The target is a core-binding (CB) domain-containing protein from Hyphomicrobiaceae. The site is a largely helical surface, rich in charged side chains, with a few hydrophobic residues in the helices and nearby loops. The binder is an antibody Fv, and residues are numbered sequentially along each chain.

Target sequence: MRKFNAENERVKRGYIDFLRHADGKSEATIDKCAAALNRFEESTGFKPFKNFYIEQAKRFKLKLERSRNPNSGEPLSVATRGATRRLVKVFFKWLAFRPGCRSKIHPADAEYFNLTAKDKAVAHAL

Starting design: VH: EVKLEESGGGLVQPGGSMKLSCAASGFAFSNYPIDWVRQSPEKGLEWVAEIFEKVSDYAIHYAESVKGRFTVSRDDSKSSVYLQMNSLRAEDTGIYYCSGPGGSYWGQGTLVTVSA VL: QVVLTQSPGIMSASPGEKVTITCSASSSVDSIYWFQQKPGTSPKLWIYSYSNLASGVPARFRGSGSGTSYSLTISRMEAEDAATYYCQQYDKYPITFGGGTKLEIK

A model of the two together, with the target as the first chain:
């Protein structure tokens, strides 16, 4: 089973460079971003970020609801799950403007990381 | 503050072995790949190895010149990465750096000298 | 393996001169990184993603290029810019560096 993606590591390097040098984010914020991207990457089975599609965001939200803190073993808080989704959303908005990704990723697709009540209503109707 | 600190270098005879360590602090070490890069006057900067973060099952890549002789490993509980170097050759002489996230952080380097 | 060839290997410039250092790749890459190194110190990230200055890098530096041809330009040389500059590609394994360009002040 796939456990890494070298292309994704290059994309994460570029994003971390952007966060640190252009956007001036703290190391603590960058660490949270990296952890969030690692969780998302794992949730897709390490598929290329550039091939993102909205069902991956929907599945990620569901997987986060079952996730636990790796250190404490406790369920992730509502606040932590929301922050994690937001961090991945911001990353995909950034990625949508990168060369080679503009035709594959629309920035509005990243909003599916935030859909909750409407998304849940649709899921329950099924 | 982010810090990377290499140690374990020194003088060793050809065919010998040596283990380098890199201790990291100031960032969430387990989230990032870590690289070993060496430098010599003859070759300049030369990438040696990369070990991926925990979620990627610590996947490893080596430069062809060291494959089969060098082993990289990490211990996230100690925020440390290691380079076990076996069957050392004169051309392995150089300053060995560990390099952190995004290439923004480098340690001070540790000198390895392989000489009879 | 992607071979990065830097040119020139060594050069000198007077204060105020324009300096251009090139990095040629043996096959196309999406991006080049540039590092500055002064004697007795570790490399510093100088330019990331071929054209973006790292934090604290003076605005007189510029990165440009695409495909197989990349450059670092200093619009007006200053004494503090004397250093060795290395290009790096990270697109393909093995990760490779250029041979370096030593820039000296006259």
């Amino acid at each position: 089973m796939r456990k890494f993606n070298a292309e994704n590591e290059r994309v994460k390097r570029g994003y971390i460079d952007f966060l640190r040098h252009a956007d001036g984010k703290s190391e603590a914020t960058i660490d949270k971003c990296a952890a969030a991207l690692n969780r998302f990457e794992e949730s897709t089975g390490f598929k290329p970020f550039k091939n993102f599609y909205i069902e991956q965001a929907k599945r990620f939200k569901l997987k986060l609801e079952r996730s636990r803190n790796p250190n404490s073993g406790e369920p992730l808080s509502v606040a932590t799950r929301g922050a994690t989704r937001r961090l991945v959303k911001v990353f995909f908005k950034w990625l949508a403007f990168r060369p080679g990704c503009r035709s594959k990723i629309h920035p509005a697709d990243a909003e599916y990381f935030n859909l909750t009540a409407k998304d849940k209503a649709v899921a329950h109707a099924l | 503050e982010v810090k990377l600190e290499e140690s374990g270098g020194g003088l060793v005879q050809p065919g010998g072995s040596m283990k380098l360590s890199c201790a990291a602090s100031g960032f969430a070490f387990s989230n990032y790949p870590i690289d070993w890069v060496r430098q010599s006057p003859e070759k300049g900067l030369e990438w040696v190895a990369e070990i991926f973060e925990k979620v990627s099952d610590y996947a490893i890549h080596y430069a062809e010149s060291v494959k089969g002789r060098f082993t990289v490993s990490r211990d996230d509980s100690k925020s440390s990465v290691y380079l076990q170097m076996n069957s050392l050759r004169a051309e392995d002489t150089g300053i060995y750096y560990c390099s952190g996230p995004g290439g923004s952080y480098w340690g001070q380097g540790t000198l390895v000298t392989v000489s009879a | 393996q992607v071979v990065l060839t830097q040119s020139p290997g060594i050069m000198s410039a007077s204060p105020g001169e324009k300096v251009t250092i090139t990095c040629s790749a043996s096959s196309s890459v999406d991006s080049i990184y540039w590092f500055q190194q002064k004697p007795g110190t570790s490399p510093k990230l100088w330019i990331y993603s071929y054209s973006n200055l790292a934090s604290g890098v003076p605005a007189r530096f510029r990165g440009s290029g695409s495909g197989t041809s990349y450059s670092l330009t200093i619009s007006r040389m200053e004494a503090e810019d004397a250093a060795t500059y290395y290009c790096q590609q990270y697109d393909k394994y093995p990760i490779t560096f250029g041979g370096g360009t030593k820039l000296e002040i006259k």

All structures and binding effects here are computed estimates that only experiments could confirm. Each variant is compared with the parent, meaning the best design so far. Binder residues are marked heavy-chain or light-chain.

What does heavy-chain Y105F do to complex formation? Complex formation is predicted to be strongly disfavoured. In the parent, this CDR-H3 tyrosine lies against the target's R20 and E27 and hydrogen-bonds to E27. Phenylalanine keeps the ring but lacks the hydroxyl, and the variant has no reliable modelled pose. The hydroxyl probably matters as a partner for the E27 carboxylate.

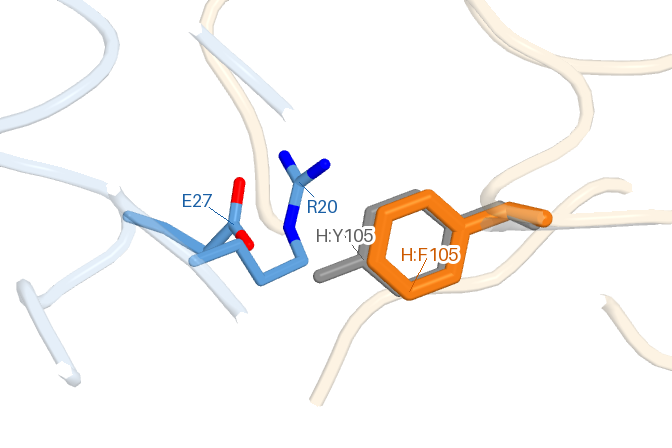
Heavy-chain Y105F on the parent's pose beside target R20 and E27, with the old side chain gray, the new one orange and target residues blue. Only one of the repeated predictions is pictured each time, with dashes for its possible hydrogen bonds; the text counts only contacts that most of the models share.

Does the binder bind the target better with light-chain D30N? No, it is predicted to bind far worse. This CDR-L1 aspartate has no consistent contact with the target, yet replacing it with its neutral amide leaves the placement of the antibody uncertain. The contacts do not explain the loss.

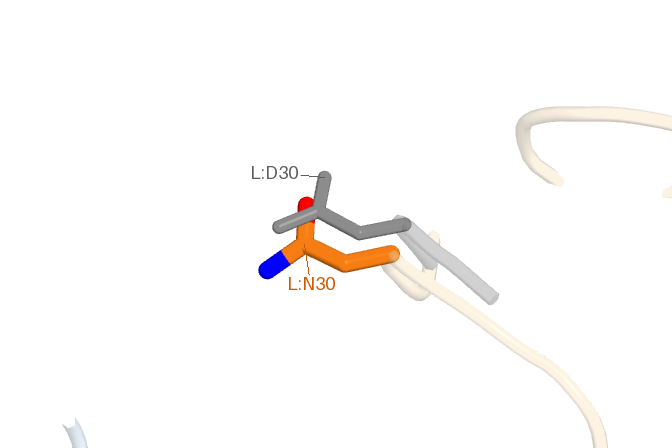
Light-chain D30N, with no target residue close enough to be drawn.

Does heavy-chain G103D compromise binding? It doesn't; it is predicted to strengthen it. The glycine in CDR-H3 only grazes the target's R13, whereas aspartate rests against that arginine and forms a salt bridge with it. The new charge pairing seems to outweigh the loss of a hydrogen bond from light-chain Y33 to target D17. This variant becomes the parent.

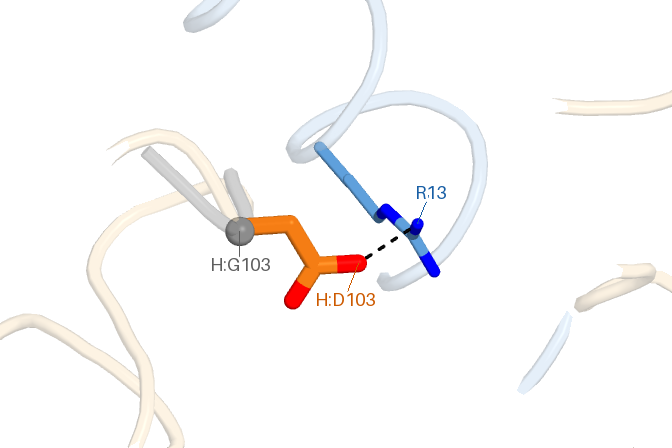
Heavy-chain G103D beside target R13.

How does complex formation fare with heavy-chain F52V? It is predicted to be strongly disfavoured. The CDR-H2 phenylalanine sits against the target's F4 and E9, and with valine no dependable pose emerges. Valine is also hydrophobic, but it is short and branched, so it probably cannot cover the surface that the ring does.

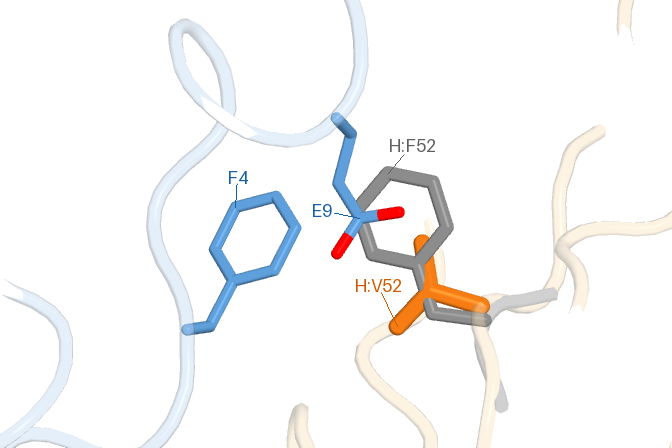
Heavy-chain F52V on the parent's pose, with target F4 and E9.

Is binding better with heavy-chain A28G? No, it is predicted to be about the same. The CDR-H1 alanine touches the target's D31 and hydrogen-bonds to it through the backbone. Glycine gives up the packing but keeps that bond, which needs no side chain. A hydrogen bond from heavy-chain N31 to the backbone of target D31 also goes. The methyl group appears to add little, and the parent keeps its alanine.

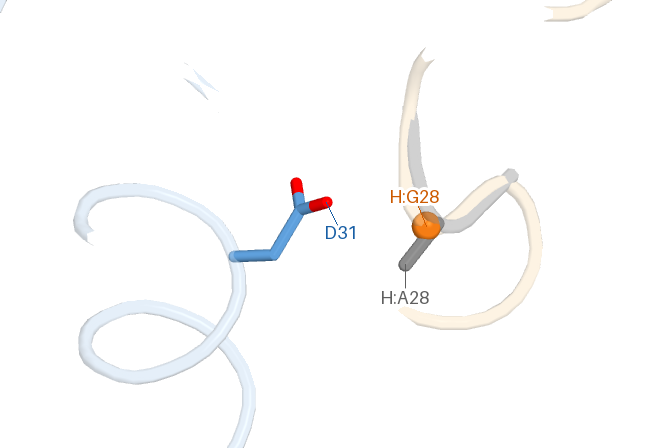
Heavy-chain A28G beside target D31.

Is binding compromised by heavy-chain F52W? Yes, it is predicted to be severely compromised. The parent's phenylalanine meets target F4 and E9, but the tryptophan variant cannot be placed with confidence. Its larger double ring may not fit there. Taken with the valine result, this suggests that size and shape matter as well as hydrophobicity.

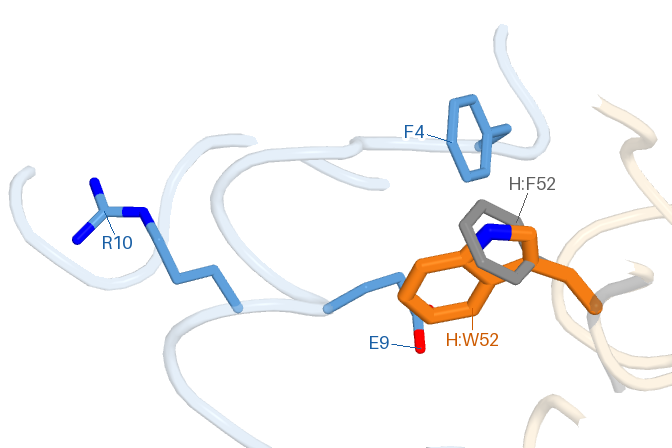
Heavy-chain F52W on the parent's pose, with target F4, E9 and R10.

What should we expect of heavy-chain D57S? Complex formation is predicted to be favoured. The CDR-H2 aspartate lies against the target's K3 but makes no salt bridge with it. Serine scarcely reaches K3, while nearby heavy-chain V55 picks up a contact with target F46. A small, neutral side chain may let the loop settle better against the target, even though its own contact shrinks. The swap joins heavy-chain G103D in the new parent.

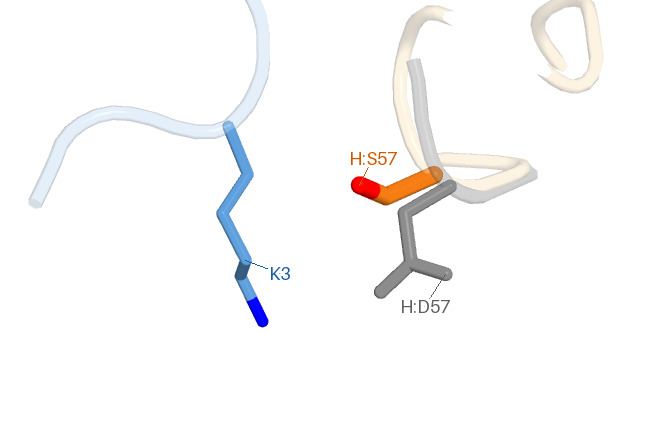
Heavy-chain D57S beside target K3.

Does heavy-chain Y32V improve binding? No, binding is predicted to be far worse. This CDR-H1 tyrosine nestles against the target's I16, D31 and A34, and hydrogen-bonds to both the side chain and the backbone of D31. With valine there is no trustworthy pose. The swap removes the ring and the hydroxyl together, so lost packing and lost hydrogen bonding could both contribute.

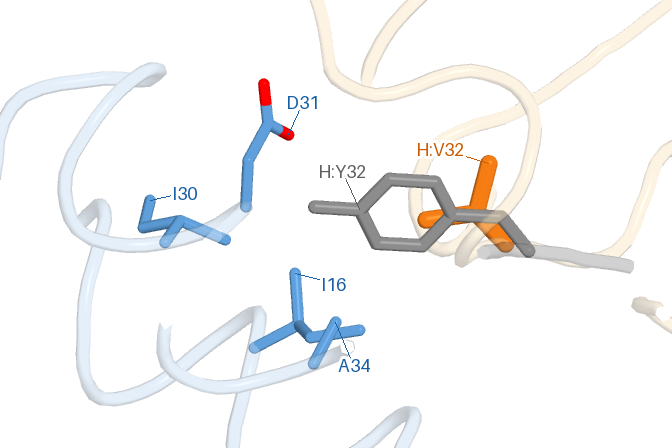
Heavy-chain Y32V on the parent's pose, with target I16, I30, D31 and A34.

Does binding suffer with heavy-chain F52Y? Yes, it is predicted to suffer badly. In the current parent, the phenylalanine contacts target F4, A6 and E9. Adding just a hydroxyl leaves the complex without a convincing pose, perhaps because that group is crowded or buried without a partner. Smaller, larger and more polar replacements all fare poorly, which suggests a close fit around phenylalanine.

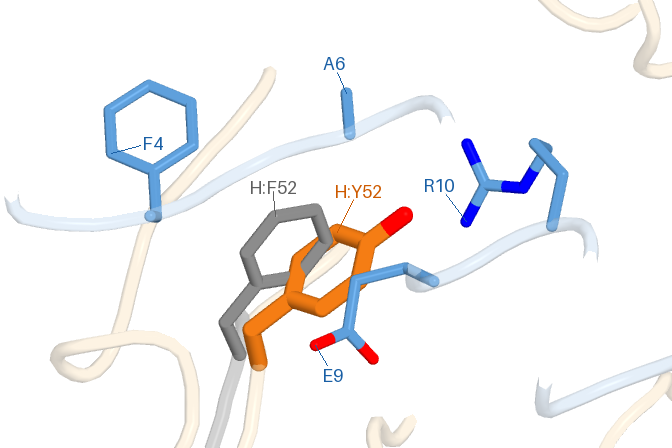
Heavy-chain F52Y on the parent's pose, with target F4, A6, E9 and R10.

What is the effect of light-chain Y90D on complex formation? It is predicted to be strongly disfavoured. The CDR-L3 tyrosine lies against the target's R10 and R13, and the aspartate variant finds no well-defined pose. An acid might seem a natural partner for arginines, but an aromatic ring offers a broad face for their long side chains and flat guanidinium groups. A short carboxylate probably cannot replace that surface.

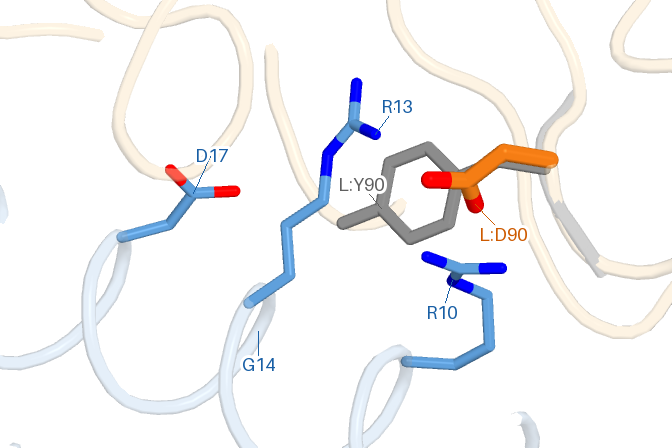
Light-chain Y90D on the parent's pose, with target R10, R13, G14 and D17.

Does the antibody bind better with heavy-chain E53K? No, it is predicted to bind far worse. The CDR-H2 glutamate forms a salt bridge with the target's K12, although it sits near the acidic E9 and E41. Lysine reverses this arrangement, pairing with E9 and touching N38 while bringing a positive charge close to K12.

The surrounding contacts shift too. Heavy-chain F52, V55 and S56 lose their packing with target A6, N38 and F4, respectively. In exchange, heavy-chain S56 hydrogen-bonds to the backbone of K3, heavy-chain H61 meets F4, and light-chain Y33 regains its bond to D17. The pairing with K12 and the original seating of the loop appear to be worth more than these gains.

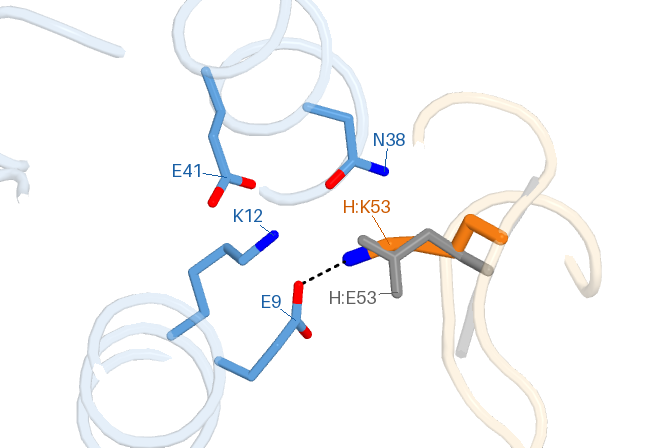
Heavy-chain E53K among target E9, K12, N38 and E41.

Does heavy-chain S57A weaken binding? Yes, binding is predicted to be much weaker. Serine only brushes the target's K3, alanine makes no lasting contact, and heavy-chain V55 loses its hold on target F46. Small size alone therefore cannot account for the advantage of serine over aspartate. Its hydroxyl may help shape or solvate the loop, though the direct contacts do not explain so large a change.

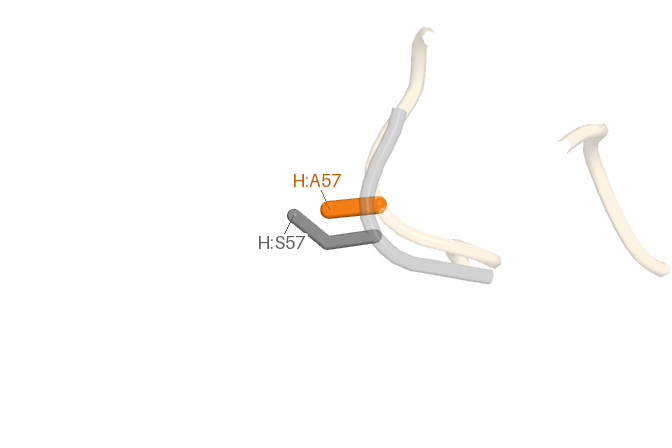
Heavy-chain S57A, with the old binder laid onto the new pose and no target residue close enough to be drawn.

How does heavy-chain G102I affect complex formation? It is predicted to be disfavoured. This CDR-H3 glycine lies just within reach of the target's R13, I16, D17 and R20, and isoleucine makes firmer contact with R13 and I16. Elsewhere, heavy-chain H61 gains contact with target F4, light-chain Y33 with R13, and light-chain D91 with R10.

However, heavy-chain F52 comes away from target A6 and heavy-chain S56 from F4, while heavy-chain E53 moves away from the like-charged E41. The added bulk may nudge the antibody out of its preferred position, or the loop may need the flexibility of glycine.

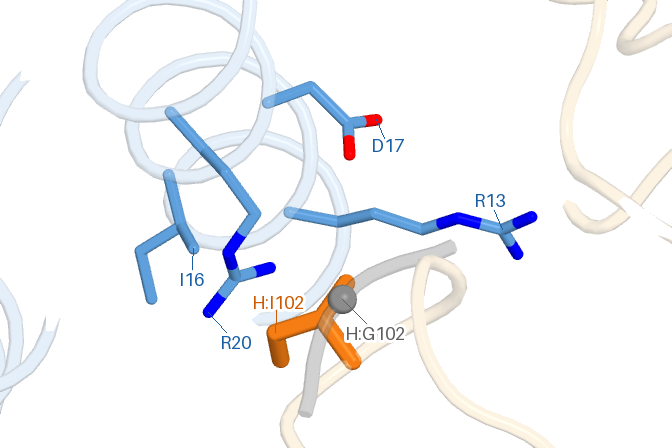
Heavy-chain G102I among target R13, I16, D17 and R20.

Is the target bound better with light-chain Y48T? No, binding is predicted to be far worse. Although it belongs to the framework, this tyrosine rests against the target's D17 and H21. The threonine variant has no secure modelled pose. Threonine retains a hydroxyl but probably lacks the reach and flat surface needed to span these residues on the helix.

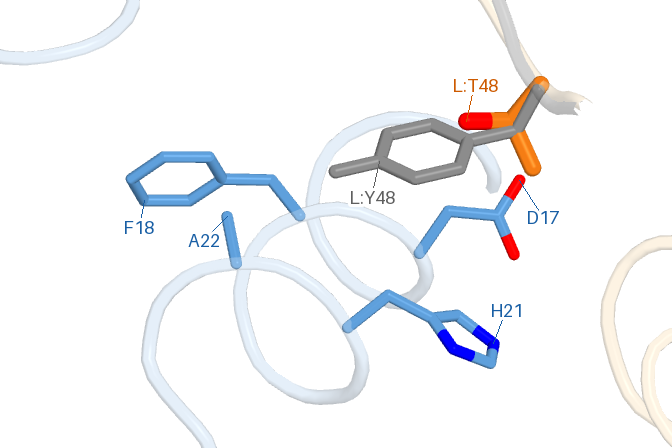
Light-chain Y48T on the parent's pose, with target D17, F18, H21 and A22.

The best design overall carries heavy-chain G103D and D57S, with the light chain unchanged. It is predicted to bind far better than the starting design, and its interface is modelled with confidence.

Final design: VH: EVKLEESGGGLVQPGGSMKLSCAASGFAFSNYPIDWVRQSPEKGLEWVAEIFEKVSSYAIHYAESVKGRFTVSRDDSKSSVYLQMNSLRAEDTGIYYCSGPGDSYWGQGTLVTVSA VL: QVVLTQSPGIMSASPGEKVTITCSASSSVDSIYWFQQKPGTSPKLWIYSYSNLASGVPARFRGSGSGTSYSLTISRMEAEDAATYYCQQYDKYPITFGGGTKLEIK

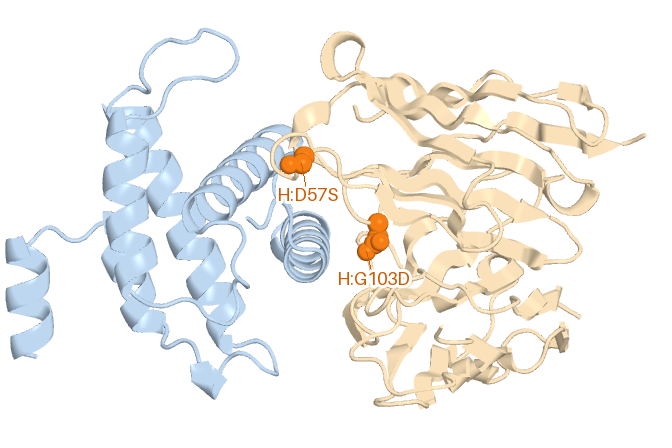
The whole final complex, with the target pale blue, the binder pale orange and the side chains that differ from the start as orange spheres.

For this target, the predictions favour aromatic side chains at the main packing positions. These are phenylalanine at heavy-chain 52 against target F4, A6 and E9, and tyrosine at heavy-chain 32 against I16, D31 and A34, at heavy-chain 105 against R20 and E27, at light-chain 48 against D17 and H21, and at light-chain 90 against R10 and R13. They also favour acids placed to form salt bridges, with heavy-chain D103 reaching target R13 and heavy-chain E53 reaching K12, even though both have acidic target neighbours.

Among the residues with little direct contact, the models prefer serine at heavy-chain 57, glycine at heavy-chain 102 and, for unclear reasons, aspartate at light-chain 30. Heavy-chain 28 accepts alanine or glycine. The changes they argue against are trading the interface rings for short side chains, enlarging heavy-chain F52, removing the hydroxyl from heavy-chain Y105 or S57, reversing the charge beside target K12, and adding bulk at heavy-chain 102.